# Chemistry of a computed minibinder interface on a DUF2442 domain

The target is a DUF2442 domain-containing protein from Coriobacteriales. The binder is a 72-residue minibinder, and its contact surface draws on an N-terminal loop, two helices and two strands.

Target sequence: MYFDVASVVANDDFTLSLVFEDGKSGIYDMKPLIGKGPWEHLASLSFFKTVSIDCGTAVWPGDIDIAPEELYENCIA

Starting binder sequence: GPLNRFNYVVRVREGGRVRDFVVEDVTYRQAVQAVREFAELYPDAASIVAYELDENGEPILDYSIDAARVLQ

This is the structural model for those sequences.
């Protein structure tokens, strides 16, 4: 089973609105990660909104990405 | 790091032989790139699949990166 992200939108509340290639959709809450370790720069909303899709997952500049299975298994409809 | 970097094993099946190569401490995109590089090194392989490793070093079979998927 492949957990590829088909679309991602960064919201003003530091959540991601996601649609996966299999049609699943959901909201992933980034707030627990923000400001910690590799996620330090995501505390800037303008930087958070630079999210894009690469290699089937959510990515930001600076080698910041998250495994697609984390998004898939832990987003909330 | 937390949910950003993982260890993988890249499993190459070629000529009835299975070879495993550990790739440590990489982001998801780096793991995808590693699979693409292994596909270049082993163009005759029947399969090349990276599996995320759990805390005990065991492959998590559902968390896979298949060369056939990422080369398209």
């Amino acid at each position: 089973m492949y957990f590829d992200v088909a679309s991602v939108v960064a919201n003003d509340d530091f959540t991601l609105s996601l649609v996966f290639e299999d049609g699943k959709s959901g909201i992933y809450d980034m707030k627990p990660l923000i400001g910690k370790g590799p996620w330090e720069h995501l505390a800037s909303l303008s930087f958070f909104k630079t999210v894009s899709i690469d290699c089937g997952t959510a990515v930001w500049p600076g080698d910041i990405d998250i495994a697609p299975e984390e998004l898939y298994e832990n987003c909330i409809a | 790091g937390p949910l950003n970097r993982f260890n993988y094993v890249v499993r190459v099946r070629e000529g009835g032989r299975v070879r495993d190569f550990v790739v440590e401490d990489v982001t998801y995109r780096q793991a995808v790139q590693a699979v693409r590089e292994f596909a270049e090194l082993y163009p005759d392989a029947a399969s090349i699949v990276a599996y995320e490793l759990d805390e005990n070093g065991e492959p998590i079979l559902d968390y896979s990166i298949d060369a056939a998927r990422v080369l398209q």

The site poses a mixed chemical problem. Much of it is acidic: the target's D4, D54, D63, D65, E69, E70 and E73 all lie in or near the contact area. Between these acids sit apolar and aromatic patches, formed by Y2, L33, P38, W39, C55, V59, A67 and P68. A binder therefore has to answer negative charge and cover greasy surface at once, often with neighbouring side chains.

The starting design does this with a few residues. In its first helix, Y28 lies against C55, T57, A67 and P68, while R29 forms salt bridges with D54 and D65. In its second helix, R69 reaches Y2 and D4. The N-terminal loop covers L33, P38, W39 and E70. One feature looks awkward: the binder's E52 lies close to the target's E69, and both are negative.

All the structures are predicted, and every change in binding is a model's judgement of those predicted interfaces, not a measurement. Each step below is compared with the parent, meaning the best design so far.

## The C55 contact and the N-terminal loop

Step 1 makes the mutation V32M in the first helix. It is predicted to diminish binding greatly, so the starting design remains the parent. V32 is a small apolar residue resting against the target's C55. With methionine there, the model no longer settles on a confident placement of the binder, so no new contact can be read. The likely reason is size: methionine is longer than valine and may not fit where the helix meets C55.

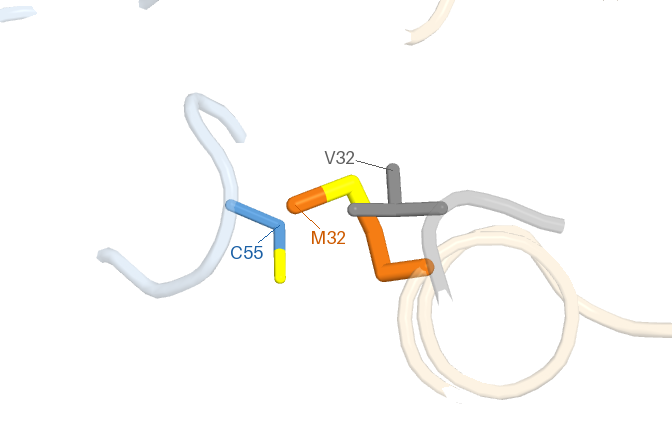
Close-up of V32M near the target's C55, with the old side chain in gray, the new one in orange and the target in blue. In every panel, a dashed line is a polar contact in that particular model; some don't hold up in repeat predictions, and the text doesn't count them.

Step 2 makes the mutation P2W in the N-terminal loop. Predicted affinity rises, and the tryptophan design becomes the parent. P2 lies against the target's P38, and its backbone hydrogen-bonds to W39. W2 keeps both contacts and adds K36, although the binder's F6 loses its contact with A67. A plausible reading is that the large aromatic side chain covers more of this patch than proline can.

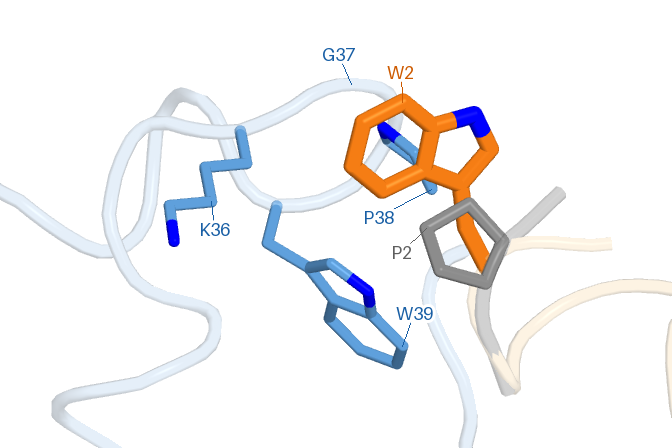
Close-up of P2W beside the target's K36, G37, P38 and W39.

Step 3 combines G1S with W2P, which returns proline to position 2. Predicted binding is about level with the parent, which is kept. P2 retains the backbone hydrogen bond to W39 but gives up the tryptophan's contacts with K36 and P38. S1 now rests on P38, where G1 had no steady contact. The new serine contact may offset part of what the smaller proline loses, though the two mutations are not tested apart.

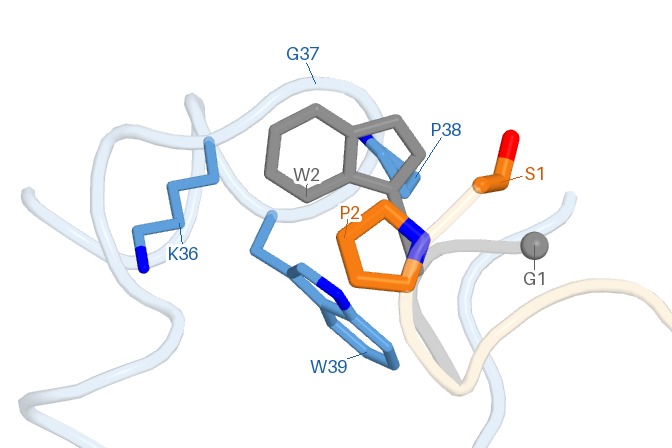
Close-up of W2P and G1S beside the target's K36, G37, P38 and W39.

## The second helix, the E69 edge and the aspartate cluster

Step 4 combines E52G in the third strand with R69V in the second helix. The pair is predicted to diminish binding, and the parent stands. G52 removes the like charge near the target's E69 but makes no steady contact of its own. V69 still lies against Y2, as R69 does. Nearby, the binder's Y63 loses both its packing and its hydrogen bond to E73. Valine's lack of positive charge, close to acidic D4, may be part of the cost, but the pair cannot be separated here.

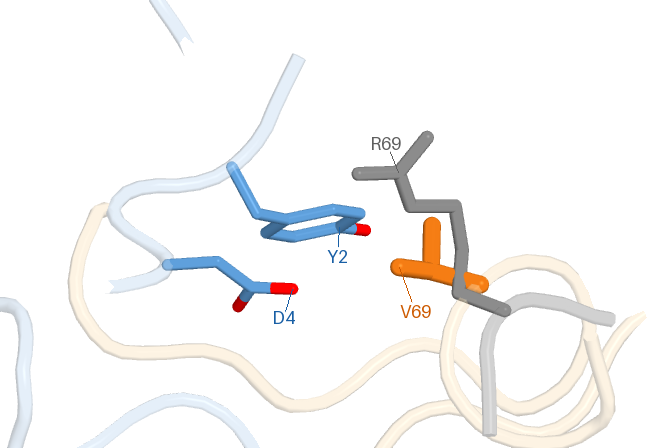
Close-up of R69V beside the target's Y2 and D4.

Step 5 combines W2F in the loop with R29Y in the first helix. Predicted affinity falls sharply, and the parent is unchanged. In the parent, W2 covers K36 and P38, while R29 packs along D54, C55 and V59 and forms salt bridges with D54 and D65. The variant has no confidently modelled complex. Phenylalanine is still aromatic, so the more probable problem is R29Y, which takes a positive charge away from two aspartates. That remains an inference, because both mutations arrive together.

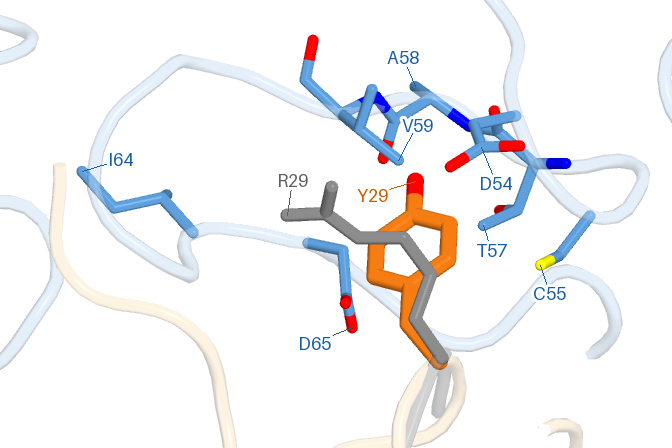
Close-up of R29Y, with the variant laid onto the earlier design's pose, near the target's D54, C55, T57, A58, V59, I64 and D65.

Step 6 combines N4K in the loop with R29K in the first helix. Binding is predicted to drop by a wide margin, and the parent carries on. N4 sits against P38 and W39, and its side chain hydrogen-bonds to the backbone of D65. Lysine at 29 preserves the positive charge, yet the model finds no dependable pose. Charge alone may therefore not be enough at position 29, where arginine's larger charged group also packs against its neighbours. N4K could equally be responsible.

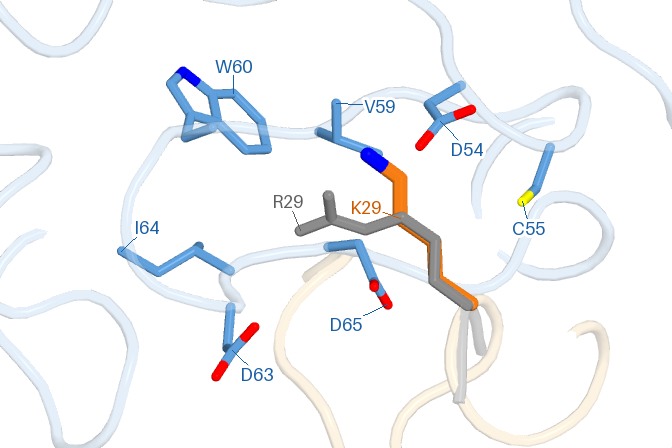
Close-up of R29K, with the variant laid onto the earlier design's pose, near the target's D54, C55, V59, W60, D63, I64 and D65.

Step 7 combines W2T, E52Y and R69W. The triple change is predicted to diminish binding greatly, leaving the parent in place. It replaces the loop tryptophan with a small polar residue, the strand glutamate with tyrosine, and the second-helix arginine with tryptophan. The predicted complex becomes too uncertain to read contacts from. Threonine offers much less apolar surface to P38, and tryptophan at 69 lacks arginine's charge. Either loss could contribute, and nothing here ranks them.

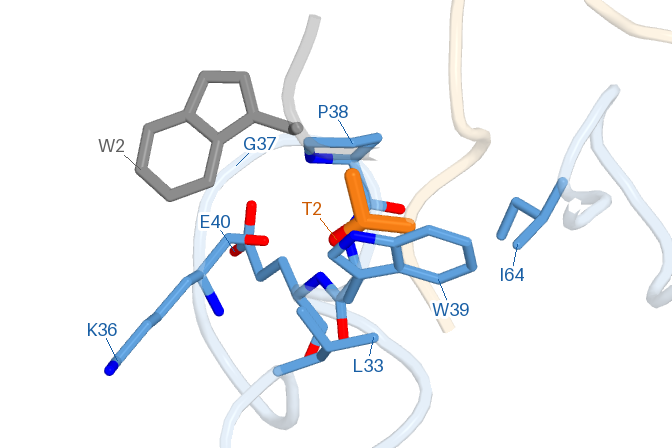
Close-up of W2T, with the variant laid onto the earlier design's pose, near the target's L33, K36, G37, P38, W39, E40 and I64.

## The loop, the E69 edge and the tyrosine contact

Step 8 combines G1S and L3P in the loop with E52R in the third strand. Predicted affinity rises, and all three mutations pass into the new parent. At position 52, a negative residue facing E69 becomes a positive one with salt bridges to E69 and E70. The loop changes look less favourable: P3 loses L3's contacts with L33 and E70, S1 only grazes L33, and the hydrogen bonds made by W2 and N4 disappear, as does R29's salt bridge with D65. Y63 gains contact with F3. The charge reversal at 52 is the most natural explanation, although no variant isolates it.

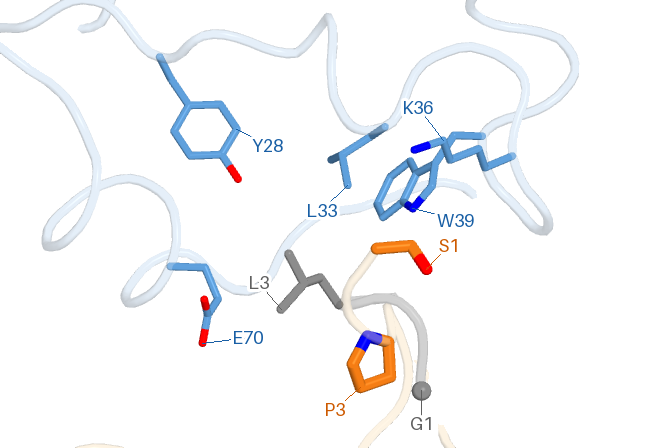
Close-up of L3P and G1S near the target's Y28, L33, K36, W39 and E70.

Step 9 combines Y28R and Q30Y in the first helix. It is predicted to weaken binding severely, and the parent is retained. The binder's Y28 covers C55, T57, A67 and P68, and its backbone hydrogen-bonds to D65; Q30 has no steady contact. The variant yields no trustworthy complex. Arginine might be expected to suit nearby D65, but it cannot replace the tyrosine's aromatic surface over A67 and P68. The new tyrosine at 30 may also contribute.

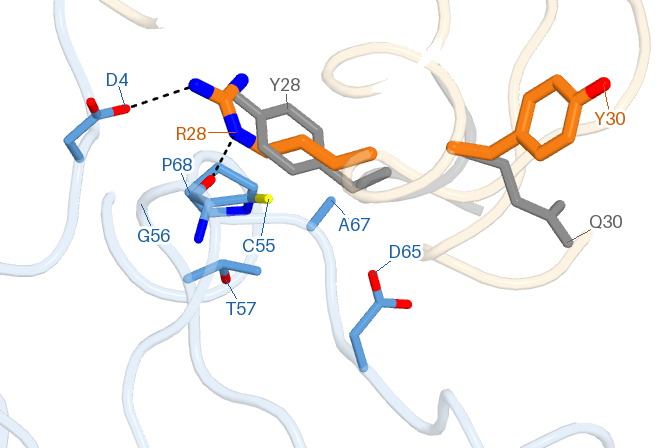
Close-up of Y28R and Q30Y near the target's D4, C55, G56, T57, D65, A67 and P68.

Step 10 combines N4E, Y28E and R52Q. Predicted binding collapses relative to the parent, which stays in use. The binder is now modelled in a different pose, and none of the three new residues holds a steady contact. Gone are N4's packing on P38 and W39, Y28's broad contact, and R52's salt bridges with E69 and E70. Charge offers a simple account: the mutations add two negative residues and remove a positive one against an acidic target. Their separate shares are unknown.

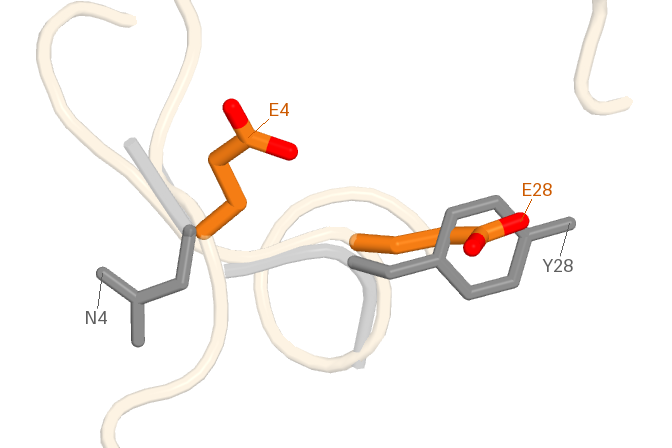
Close-up of Y28E and N4E, with the old binder laid onto the new pose and no target residue close enough to be drawn.

## The N-terminal loop and the aspartate cluster

Step 11 combines W2P in the loop with V22I in the second strand. The pair is predicted to boost binding and becomes the parent. In these surroundings W2 makes only light contact with L33, W39 and E70. P2 packs against L33 and E70, and its backbone hydrogen-bonds to W39. R29 also regains its salt bridge with D65. Position 22 has no steady target contact before or after. Compact proline may suit the altered loop better than bulky tryptophan; in step 3, with different neighbours, the same replacement came out about even.

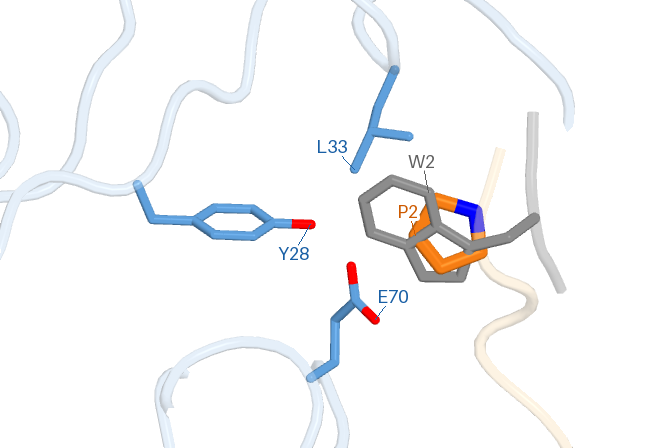
Close-up of W2P near the target's Y28, L33 and E70.

Step 12 makes the single mutation R29P. Predicted affinity falls steeply, and the parent is unaltered. R29 packs on D54, C55 and V59, pairs with D54 and D65, and makes a backbone hydrogen bond to D65. With proline, the model cannot place the binder confidently. Proline has no charge to set against the two aspartates, which is probably a major part of the loss. Because nothing else changes, this step ties the effect directly to position 29.

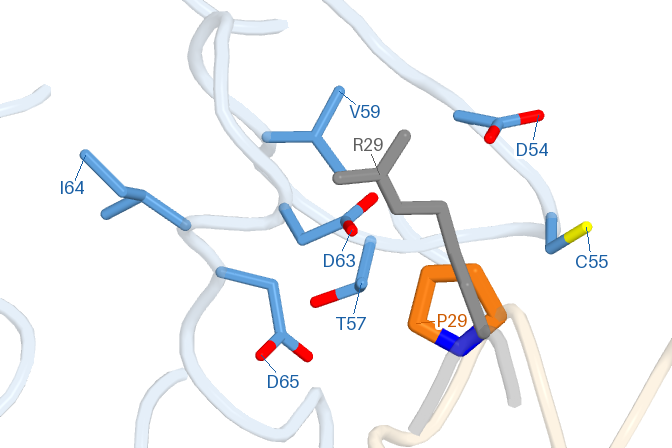
Close-up of R29P near the target's D54, C55, T57, V59, D63, I64 and D65.

Step 13 combines R29Y with D62H, the second of these in a loop. Once more a large loss of binding is predicted, and the parent persists. D62 has only a slight contact with the target's M1 and F3, whereas R29 holds the contacts described in step 12. No reliable pose emerges for the variant. Tyrosine is large enough to fill space but has no positive charge for D54 and D65, a reading that also fits step 5. A contribution from D62H cannot be excluded.

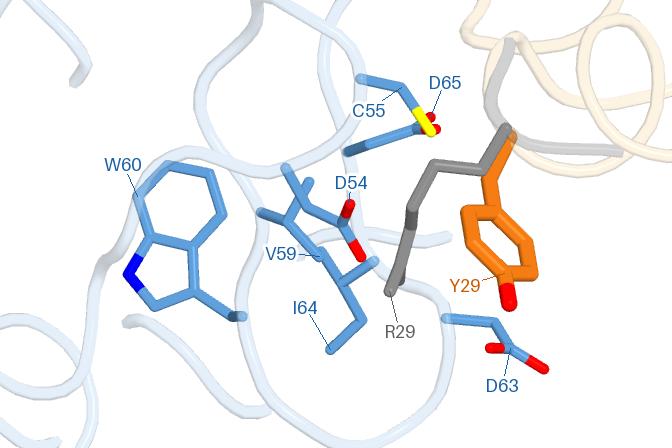
Close-up of R29Y near the target's D54, C55, V59, W60, D63, I64 and D65.

## The arginine positions, the tyrosine contact and the loop

Step 14 combines R36M in the first helix, R52H in the third strand and R69K in the second. The set is predicted to be far weaker than the parent, which remains. M36 loses a light touch on C55. H52 has a hydrogen bond to E69 in place of R52's salt bridge. K69 keeps the salt bridge with D4 but not the packing on Y2. Weaker charge pairing at 52 may matter, yet the surviving contacts do not fully explain so large a drop.

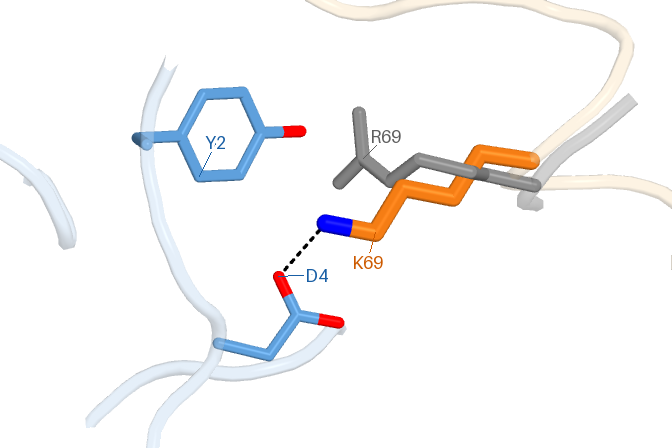
Close-up of R69K beside the target's Y2 and D4.

Step 15 combines P3Y, Y28E and R52K. A severe loss of predicted affinity follows, and the parent holds. P3 makes slight contact with W39, Y28 lies against C55, A67 and P68, and R52 pairs with E69. The variant has no confident pose. Lysine at 52 keeps a positive charge, so Y28E is the likelier source of trouble: it swaps an aromatic surface for a negative group near D65. P3Y leaves some doubt.

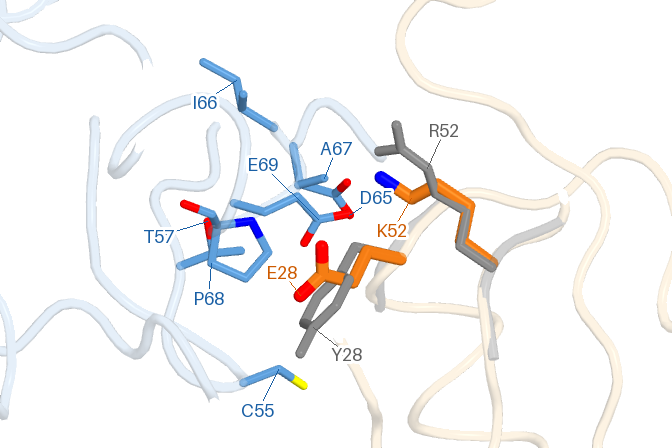
Close-up of Y28E and R52K, with the variant laid onto the earlier design's pose, near the target's C55, T57, D65, I66, A67, P68 and E69.

Step 16 combines S1N in the loop with R69I in the second helix. It is predicted to diminish binding, and the parent is not replaced. N1 touches L33 and K36 as lightly as S1 does, without S1's slight contact with P32. The clearer change is at 69, where isoleucine packs on M1 but gives up both Y2 and the salt bridge with D4. An uncharged side chain cannot pair with that aspartate, which probably accounts for some of the loss.

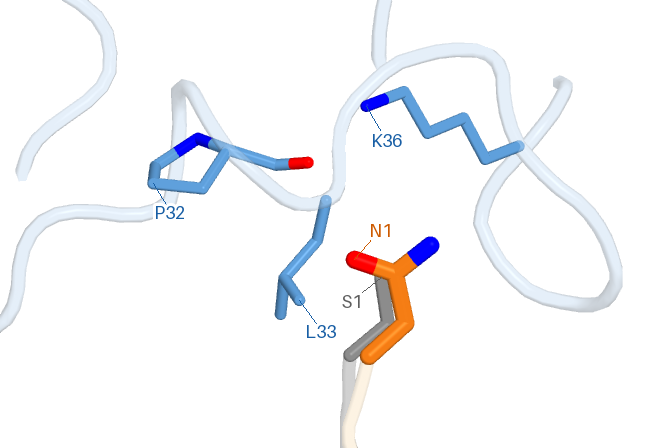
Close-up of S1N near the target's P32, L33 and K36.

Step 17 combines R36M with R69Q. Predicted affinity falls, though less drastically than in step 14, and the parent remains. M36 again loses the light contact with C55. Q69 packs on M1 in place of Y2 and has no salt bridge with D4. Glutamine is polar but neutral, so the missing charge is again a reasonable partial explanation, with R36M as a possible contributor.

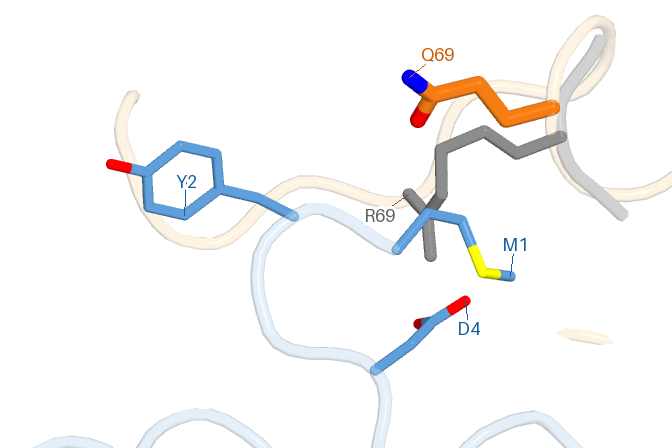
Close-up of R69Q near the target's M1, Y2 and D4.

Step 18 combines P2I in the loop with Q33F in the first helix. The pair is predicted to boost binding and becomes the parent. I2 keeps the packing on L33 and E70 and the backbone hydrogen bond to W39. F33 packs on C55, where Q33 had no steady contact. In exchange, Y28 loses its contacts with C55 and A67, and R29's salt bridge moves from D65 to D63. Added apolar surface at C55 is a sensible explanation, but the two mutations are not tested separately.

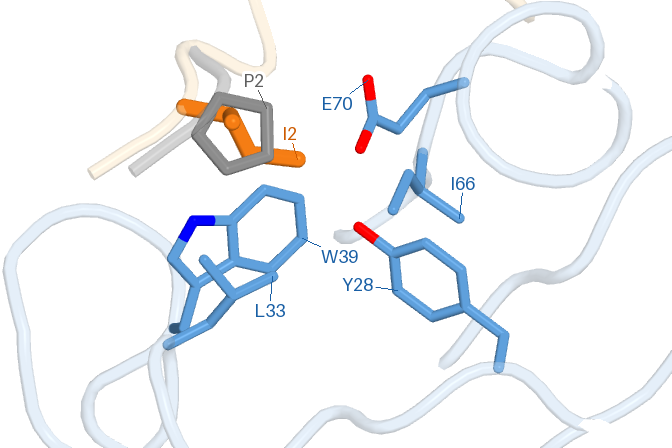
Close-up of P2I near the target's Y28, L33, W39, I66 and E70.

## The complete interface

The design from step 18 is the best overall, and its predicted binding is far stronger than that of the starting design. It carries G1S, P2I, L3P, V22I, Q33F and E52R, and its interface is modelled with confidence.

Final binder sequence: SIPNRFNYVVRVREGGRVRDFIVEDVTYRQAVFAVREFAELYPDAASIVAYRLDENGEPILDYSIDAARVLQ

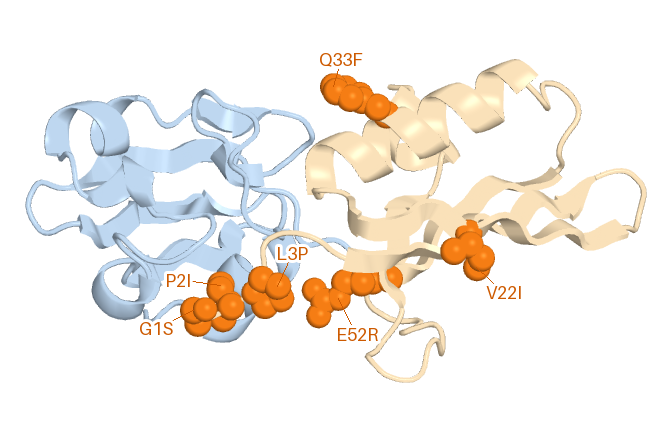
The whole final complex, with the target in pale blue, the binder in pale orange and the side chains that differ from the start as orange spheres.

## What this target wants from a binder

The predictions favor a positive anchor for the aspartate cluster, and arginine at position 29 fills that role. It packs on D54, C55, V59 and D65 and forms salt bridges with D54 and D63 in the final model. Proline alone is enough to cause a large predicted loss. Tyrosine and lysine also do badly, though always alongside other mutations, so the case against lysine is less certain.

Next to it, position 28 favors a broad aromatic residue. Tyrosine covers T57 and P68 in the final design, and its backbone hydrogen-bonds to D65. Arginine and glutamate both accompany large predicted losses, always in combinations. Around C55, the models favor apolar side chains of suitable size: valine at 32 is preferred to methionine, and phenylalanine at 33 appears in the best design, though its own share is unproven.

Along the acidic edge, arginine at 52 pairs with E69 and avoids the like charge of the original glutamate. Arginine at 69 packs on Y2 and pairs with D4. All the replacements tried at 69 come with a predicted loss, but never on their own, so the preference is consistent without being isolated.

The N-terminal loop is more tolerant. Position 2 favors an apolar residue, but tryptophan, proline and isoleucine each do well in different surroundings, so its best occupant depends on its neighbours. Asparagine at 4 is worth keeping for its packing on P38 and W39, as lysine and glutamate there appear only in designs with large predicted losses. Overall, the predictions advise against adding negative charge to this face, giving up the arginine at 29, or trading the aromatic at 28 for a charged residue.